User: Which surface does this binder cover? The target is a cyclic nucleotide-binding protein from Desulfobacteraceae, possibly just one domain, and the binder is a three-helix minibinder.

Target sequence: MVTRDELRKNIILEYLTDEMLDELSIITIVIKAKKGTVIYTEGDSAQNVYMLKSGKVLLEQKISPTISVMVNSIDPGESFGWAFLLDKGSNALTATCNEDCEIYMINRDVVLDLMDKDQSLGFMMMKQLSAVLKRRLDQRTIQFLNSVKSHPDIKGLEEC

Starting binder: NDDGDISAEEMAEAVADLLESFVDAIMKASPGEAKDVAKEYEKRLDGLEKQFPKHKKIIRAGKRIFKVLLN

This is the structural model for those sequences.
């Protein structure tokens, strides 16, 4: 069973109370996965949220059957797999272990039920999720704006 | 061009602002409200693409960023 101290190392859980962490500990599964393991695949239904304890996970977008582009990387203490919050609930990226990983996993429906029943926990996790989203957005926004500024004709920016 | 035309750079900034507004809205949302927030902002991006077909490449790039944020 995952301890409070181990759970608190995750950025999204850092400021939760001990009681909230106990609730999460009960529903958290520990998974060990070897390098190359696919955690979830682009287009599939988002089934779980994940938190990386050790290793590295790459989030990739498939360009062709044999080519993927890395969109983001997940380091220890970071969470991923939150796509179930969107209307369609489908993964937009494929998550793959880039080294041997230890991962905390929580089922989608179980975490949503917990967040609904313990609304203080729910609001705290949403607040921390927004901080993660803001960090991801800042990185993508800089790249996005620079691409537009550096290209004399935006119509030429498309990779066709 | 200021006569109702939006430059590529102005459109990119508007799209970036919309995505930041989405993240701010998520910060204030309950878990049950998050789907409604995501649906609203997806609708705004779709509407922006229909309103400004001249800038559809820029807007679609923003929609890709929006789509992948929760992974």
């Amino acid at each position: 069973m995952v301890t409070r101290d181990e759970l608190r190392k995750n950025i999204i859980l850092e400021y939760l109370t001990d009681e909230m962490l106990d609730e999460l500990s009960i529903i958290t599964i520990v998974i060990k996965a070897k390098k190359g393991t696919v955690i979830y695949t682009e287009g599939d239904s988002a089934q779980n949220v994940y938190m990386l304890k050790s290793g590295k996970v790459l989030l990739e977008q498939k360009i062709s059957p044999t080519i993927s582009v890395m969109v983001n990387s997940i380091d220890p203490g970071e969470s991923f797999g939150w796509a179930f919050l969107l209307d369609k609930g489908s993964n937009a990226l494929t998550a793959t272990c880039n080294e041997d990983c230890e991962i905390y996993m929580i089922n989608r429906d179980v975490v949503l039920d917990l967040m609904d029943k313990d609304q203080s926990l729910g609001f705290m996790m949403m607040k921390q999720l927004s901080a993660v989203l803001k960090r991801r957005l800042d990185q993508r926004t800089i790249q996005f704006l620079n691409s537009v500024k550096s290209h004399p004709d935006i119509k030429g920016l498309e990779e066709c | 061009n200021d006569d109702g035309d939006i430059s590529a750079e102005e459109m990119a900034e508007a799209v970036a602002d919309l995505l930041e507004s989405f993240v701010d809205a998520i910060m204030k949302a309950s878990p049950g409200e998050a789907k409604d927030v995501a649906k609203e902002y997806e609708k705004r991006l779709d509407g922006l693409e229909k309103q400004f077909p001249k800038h559809k490449k820029i807007i679609r790039a923003g929609k890709r960023i929006f789509k992948v944020l929760l992974n």

Expert: It covers a largely hydrophobic face along the target's helices from Met126 to Val148, and its C-terminus tucks against the target's Gly81 to Leu93 segment. All structures and binding outcomes here are computed by structure prediction, not measured. Each variant is compared with the reference, the best design so far. Mutated residues are the binder's, and the partners they touch are the target's.

User: In the binder's first helix, Ala8 rests on Ile154; in its second, Ala38 grazes Leu86. With A8K and A38V, is predicted binding up, down or flat?

Expert: Flat. Val38 fits against Leu85 and Leu86, but Lys8 only brushes Val148 and His151, and the binder loses its packing on Ile154 and Lys149. Gains and losses may cancel. The starting design remains the reference.

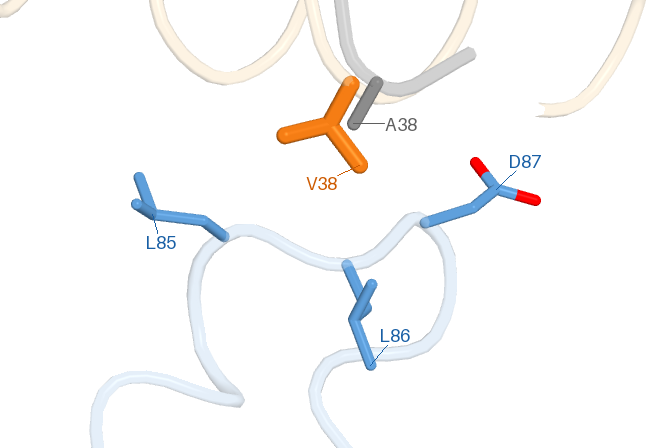
A38V beside target Leu85, Leu86 and Asp87, with the old side chain gray, the new one orange and target residues blue. In every panel, a dashed line is a polar contact in that particular model; a bond that most other predictions lack is treated as absent in the text.

User: On the first helix, Glu9 touches Lys149, and Ala12 sits against Phe144 and Val148. Is the binder improved by E9R and A12L?

Expert: It appears not; predicted binding is far worse. The variant cannot be placed reliably, so its contacts are unknown. Arginine might repel Lys149, or leucine might overfill alanine's space.

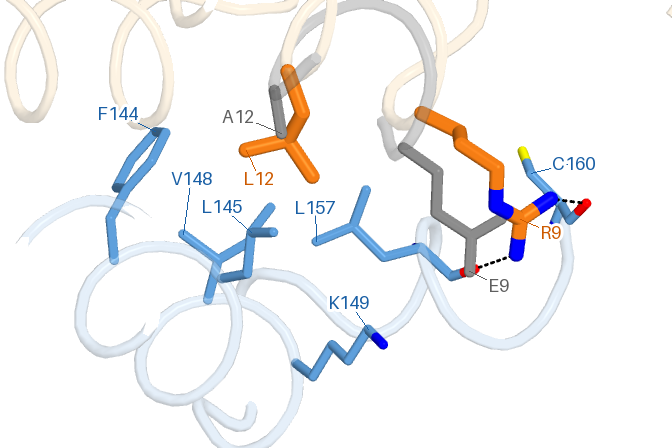
A12L and E9R near target Phe144, Val148 and Lys149.

User: Ala34 touches Leu85, Lys39 and Lys57 form salt bridges with Asp87 and Glu158, and Ile65, in the third helix, lies on Arg140 and Phe144. Tell me if A34L, K39I, K57Y and I65K compromise binding.

Expert: Yes, severely, in the prediction. Leu34 adds Met126, but both salt bridges vanish. Lys65 hydrogen-bonds to Thr141 and the Arg136 backbone, while binder positions 12, 15 and 65 all leave Phe144. Losing that hydrophobic cover is a plausible cause.

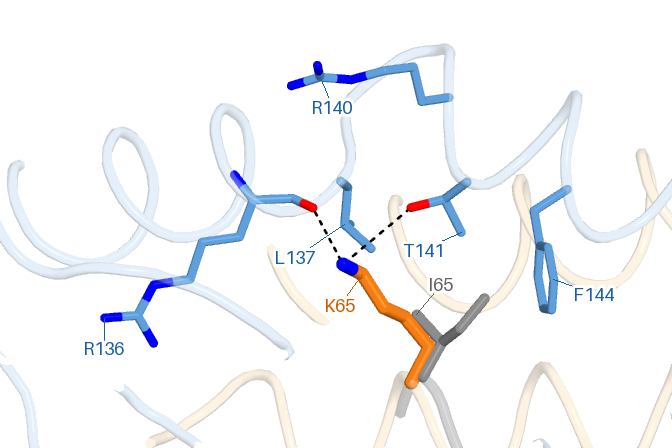
I65K among target Arg136, Leu137, Arg140, Thr141 and Phe144.

User: Leu19 rests on Leu137, the loop residue Ala29 skims Met126, Pro31 contacts Met115, Gly122 and Met126, and Lys57 pairs with Glu158. Briefly: L19W, A29E, P31N and K57Q, and binding?

Expert: They are predicted to impair it greatly. No dependable complex emerges. Tryptophan may be too bulky against Leu137, but any of the four could contribute.

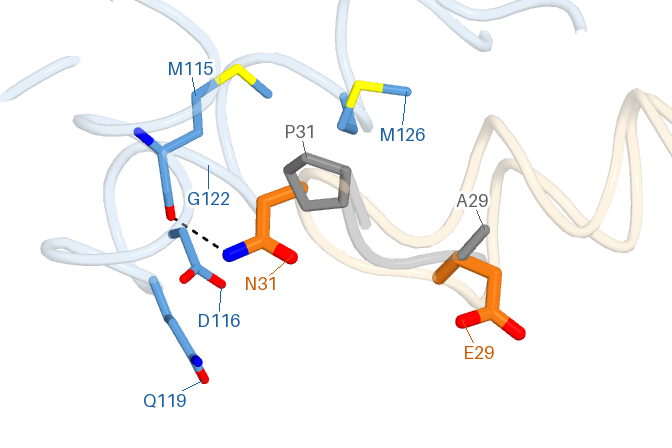
P31N and A29E near target Met115, Gly122 and Met126.

User: Ala38 grazes Leu86, and Val68, near the binder's C-terminus, lies on Ala92 and Leu93. Do A38V and V68E send binding up, down or flat?

Expert: Up, by prediction. Glu68 forms a salt bridge with Arg140 while packing against Val71 and Leu93, and Val38 again meets Leu85 and Leu86. Glutamate probably suits this spot because its carbon stem covers hydrophobic surface and its tip reaches a positive charge. Neither mutation is tested alone, and both enter the reference.

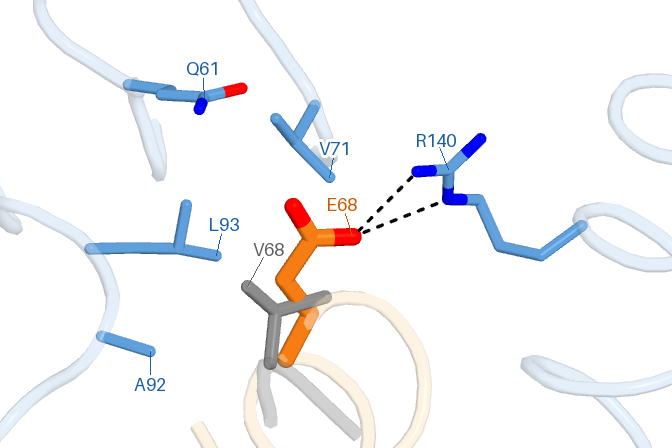
V68E with target Val71, Ala92, Leu93 and Arg140.

User: Ile26, late in the first helix, now touches Met126, Ser130 and Leu133, and Lys35 leans on Leu85. Do I26L and K35E improve the binder?

Expert: It appears not; modelled binding worsens. Leu26 keeps only Met126, Glu35 hardly reaches Leu85, and the binder's Phe22 leaves Leu133. Thinner packing on those two target leucines is the likely cost. The reference stays.

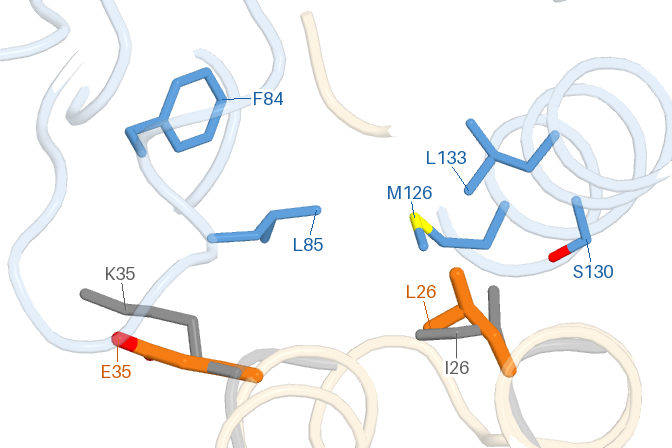
I26L and K35E near target Leu85, Met126, Ser130 and Leu133.

User: Glu20 pairs with Lys134, and Lys57 brushes Leu157. Leu70 nestles among Trp82, Leu85, Leu86 and Leu133, with backbone hydrogen bonds to Trp82 and Ala83. The terminal Asn71 hydrogen-bonds to Tyr40, Gly81, Ala92 and Leu93. Tell me if E20A, K57F, L70Q and N71F compromise binding.

Expert: Yes, predicted binding falls drastically. The variant's placement is uncertain, so I can only infer why: glutamine is polar for that greasy pocket, phenylalanine may crowd the terminus, and alanine cannot keep the salt bridge.

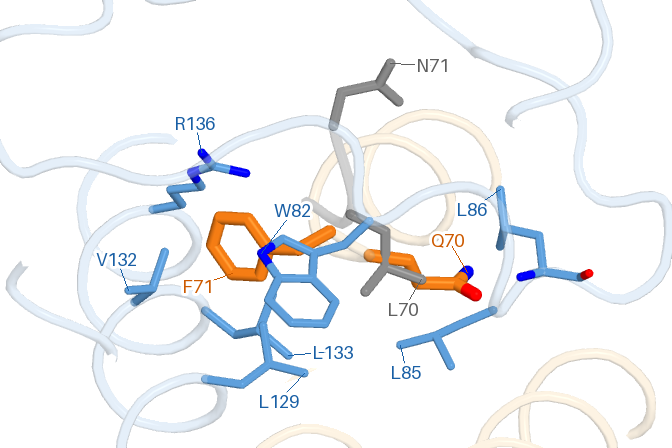
N71F and L70Q, laid onto the earlier design's pose, near target Trp82, Leu85, Leu86 and Leu133.

User: Phe22 in the first helix touches Leu133, while Lys56 in the third has no stable partner. Briefly: F22M and K56N?

Expert: They impair computed binding. Met22 makes no lasting contact, Asn56 merely skims Leu157, and the binder's Ile26 and Ala34 slip off Met126. The aromatic ring may both cover Leu133 and brace neighboring binder residues.

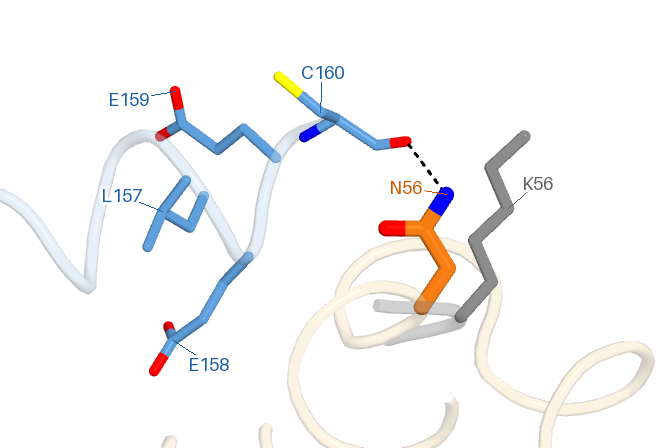
K56N near target Leu157, Glu158, Glu159 and Cys160.

User: Ala16, midway along the first helix, scarcely reaches Thr141, and Ile26 contacts Met126, Ser130 and Leu133. With A16L and I26M: up, down or flat?

Expert: Predicted binding goes up. Leu16 spans Thr141, Phe144 and Leu145, apparently filling hydrophobic space that alanine leaves empty. Met26 gives up Ser130 but, unlike leucine there, holds both Met126 and Leu133. The pair joins the reference, with their separate contributions unresolved.

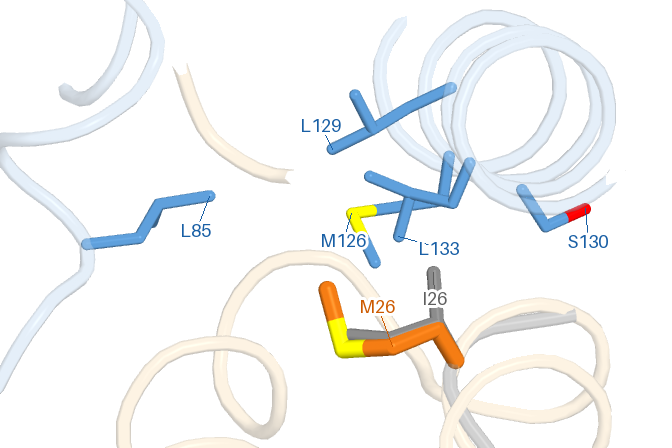
I26M with target Met126, Ser130 and Leu133.

User: Leu70 fills the pocket by Trp82, and Asn71 bonds to Tyr40, Gly81, Ala92 and Leu93. Is the binder improved by L70F and N71S?

Expert: It appears not; the prediction hardly changes. Phe70 keeps leucine's packing partners and backbone bonds, suggesting the pocket accepts either large hydrophobic side chain. Ser71 loses asparagine's hydrogen bonds, but touches Leu93 and bonds to Arg136 through its backbone, which may compensate. Neither is kept.

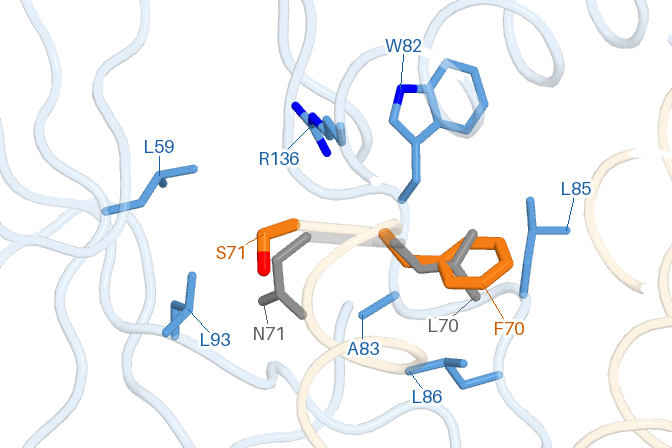
N71S and L70F among target Trp82, Leu86, Leu93 and Arg136.

User: Val38 sits on Leu85 and Leu86, Lys39 now just brushes Asp87, Ile58 covers Phe144 and Val148, and Asn71 lies against Ala92 and Leu93. Tell me if V38G, K39R, I58M and N71G compromise binding.

Expert: Yes, the modelled binding is weaker. Arg39 forms a salt bridge with Asp87 and Met58 adds Glu158, but both glycines shed packing. Gly71 retains only backbone bonds to Tyr40 and Gly81. Lost side-chain contact, and perhaps a looser second helix, seem to outweigh the gains.

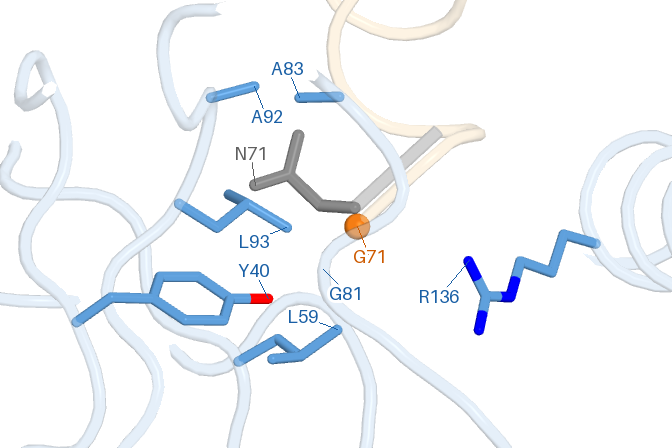
N71G near target Tyr40, Gly81, Ala92 and Leu93.

User: Val23 touches Leu133 and Lys134, Met27 touches Ser130, Pro31 meets Met115, Gly122 and Phe123, and Lys35 rests on Leu85. Briefly: V23M, M27G, P31S and K35W?

Expert: They are expected to impair binding badly. Met23 and Trp35 gain partners, while Gly27 and Ser31 lose contact. Along the binder's first helix, Leu16, Glu20 and Phe22 lose Thr141, Leu137 and Leu133 respectively. The larger methionine or flexible glycine may unseat that helix.

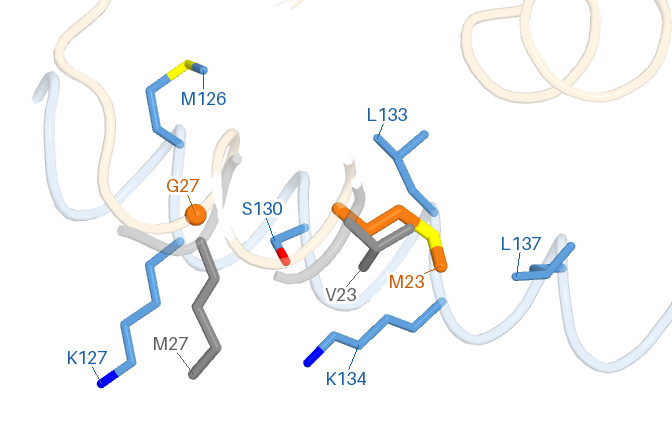
V23M and M27G along target Ser130, Leu133, Lys134 and Leu137.

User: Glu42, in the second helix, hydrogen-bonds to the Asp87 backbone despite their like charges, and Ile58 lies on Phe144 and Val148. With E42K and I58V: up, down or flat?

Expert: Flat, as predicted binding goes. Lys42 touches Asp87 without forming a salt bridge, perhaps trading a hydrogen bond for relief from repulsion. Val58 keeps both partners, so a smaller hydrophobic residue seems adequate. The reference is unchanged.

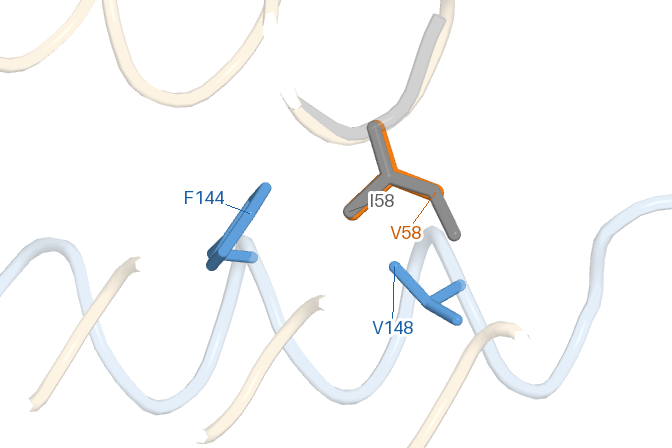
I58V against target Phe144 and Val148.

User: Met27 contacts Ser130, Pro31 contacts Met115, Gly122 and Phe123, Glu42 lies by Asp87, and Ala61 touches Phe144. Do M27K, P31A, E42Q and A61M improve the binder?

Expert: It appears so, in the prediction. Lys27 stays on Ser130 and Met61 on Phe144, while Ala31 keeps only Met115 and Gln42 has no consistent partner. The contacts don't explain the gain. Methionine may cover Phe144 more fully, and glutamine removes a like charge, though lysine there brings no evident benefit. All four carry forward.

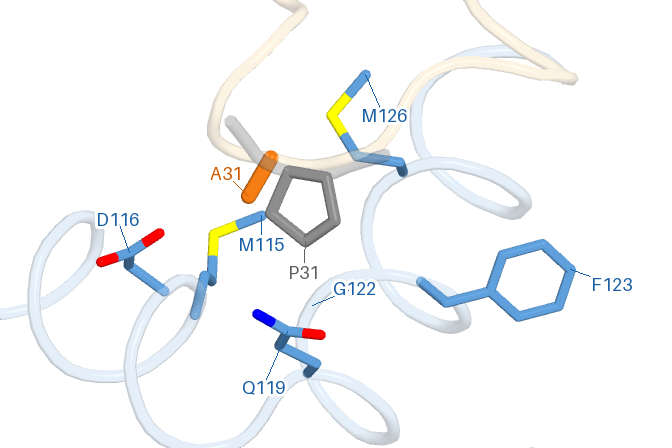
P31A near target Met115, Gly122 and Phe123.

User: Lys57 now grazes Asp153, and Asn71 bonds to Gly81, Ala92, Leu93 and Arg136. Tell me if K57I and N71Q compromise binding.

Expert: No, predicted binding is intact, at about the same level. Ile57 picks up Ile154, and Gln71 reproduces asparagine's contacts, probably because it carries the same amide group. Neither is adopted.

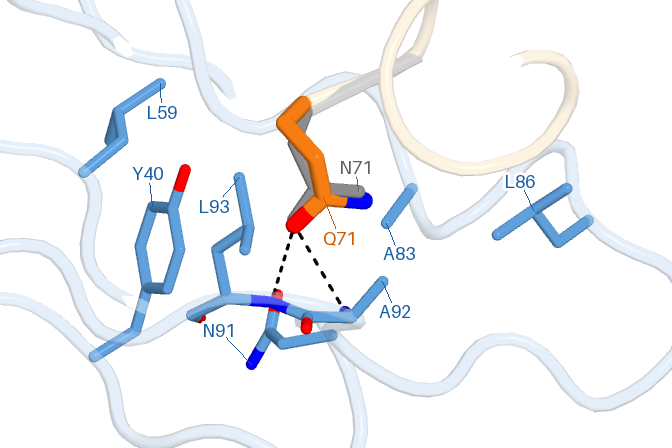
N71Q among target Asn91, Ala92 and Leu93.

User: Ser30, in a binder loop, skims Met126, and Phe66 in the third helix skims Leu86. Briefly: S30K and F66M?

Expert: No appreciable effect is predicted. Lys30 still only brushes Met126, and Met66 has no regular contact. Both positions seem peripheral, and the reference holds.

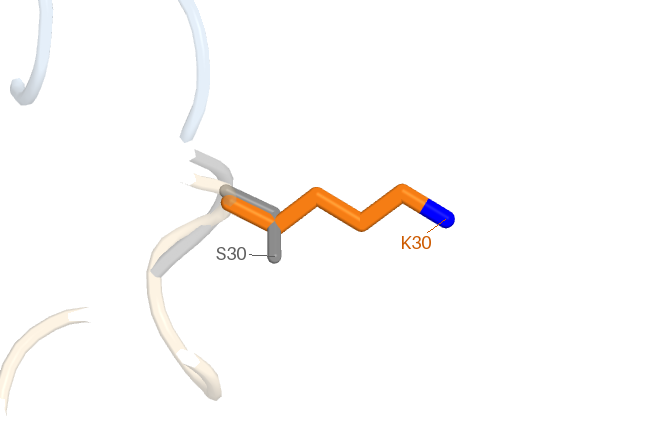
S30K, with no target residue close enough to be drawn.

User: Ala8 now lightly touches Val148 and Lys155, and Asn71 bonds to Gly81, Ala92, Leu93 and Arg136. With A8K and N71Q: up, down or flat?

Expert: Flat in the prediction. Lys8 reaches Val148 and Ile154 and hydrogen-bonds to the Lys149 backbone. Gln71 adds Asn91 but loses the Arg136 bond. Extra contacts at the rim may be worth little, and neither mutation is retained.

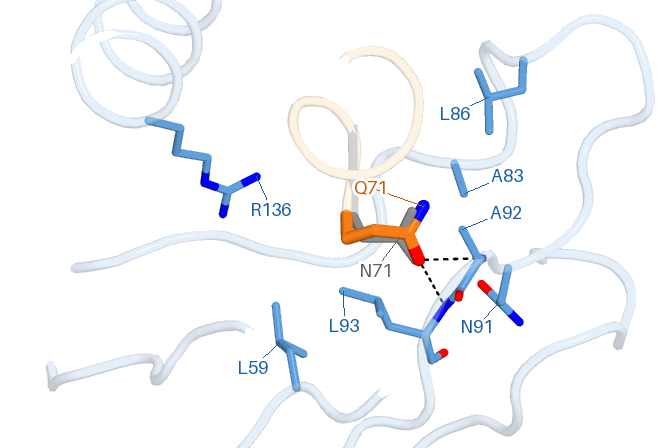
N71Q near target Asn91, Ala92, Leu93 and Arg136.

User: Which design is best overall?

Expert: The one carrying A16L, I26M, M27K, P31A, A38V, E42Q, A61M and V68E. It is predicted to bind far better than the starting design, with a confidently modelled interface.

Final binder: NDDGDISAEEMAEAVLDLLESFVDAMKKASAGEAKDVVKEYQKRLDGLEKQFPKHKKIIRMGKRIFKELLN

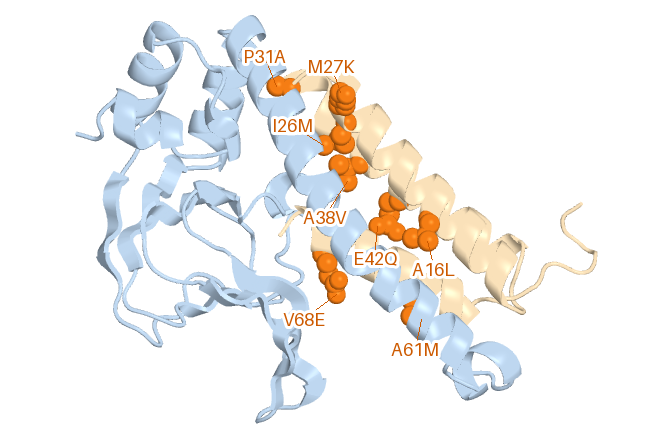
The whole final complex, with the target pale blue, the binder pale orange and side chains that differ from the start as orange spheres.

User: What does this target want from a binder?

Expert: The predictions favor continuous hydrophobic cover along its helical face. Binder Ala12, Val15, Leu16, Ile58, Met61 and Ile65 surround target Phe144. Binder Leu19, Phe22, Val23 and Met26 follow target Leu137, Leu133 and Met126, while binder Val38 and the stem of Lys35 meet the patch around target Leu85.

They also favor a large hydrophobic residue, leucine or phenylalanine, at binder position 70, with its backbone bonded to target Trp82 and Ala83. Binder position 71 tolerates asparagine, glutamine or serine. Glutamates at binder positions 68 and 20 complement target Arg140 and Lys134.

They disfavor variants with added bulk at binder positions 12, 19 or 23, polar residues at 65 or 70, loss of the ring at 22, or glycine at contacting helical positions. Those mutations all come in combinations, so each warning is an inference.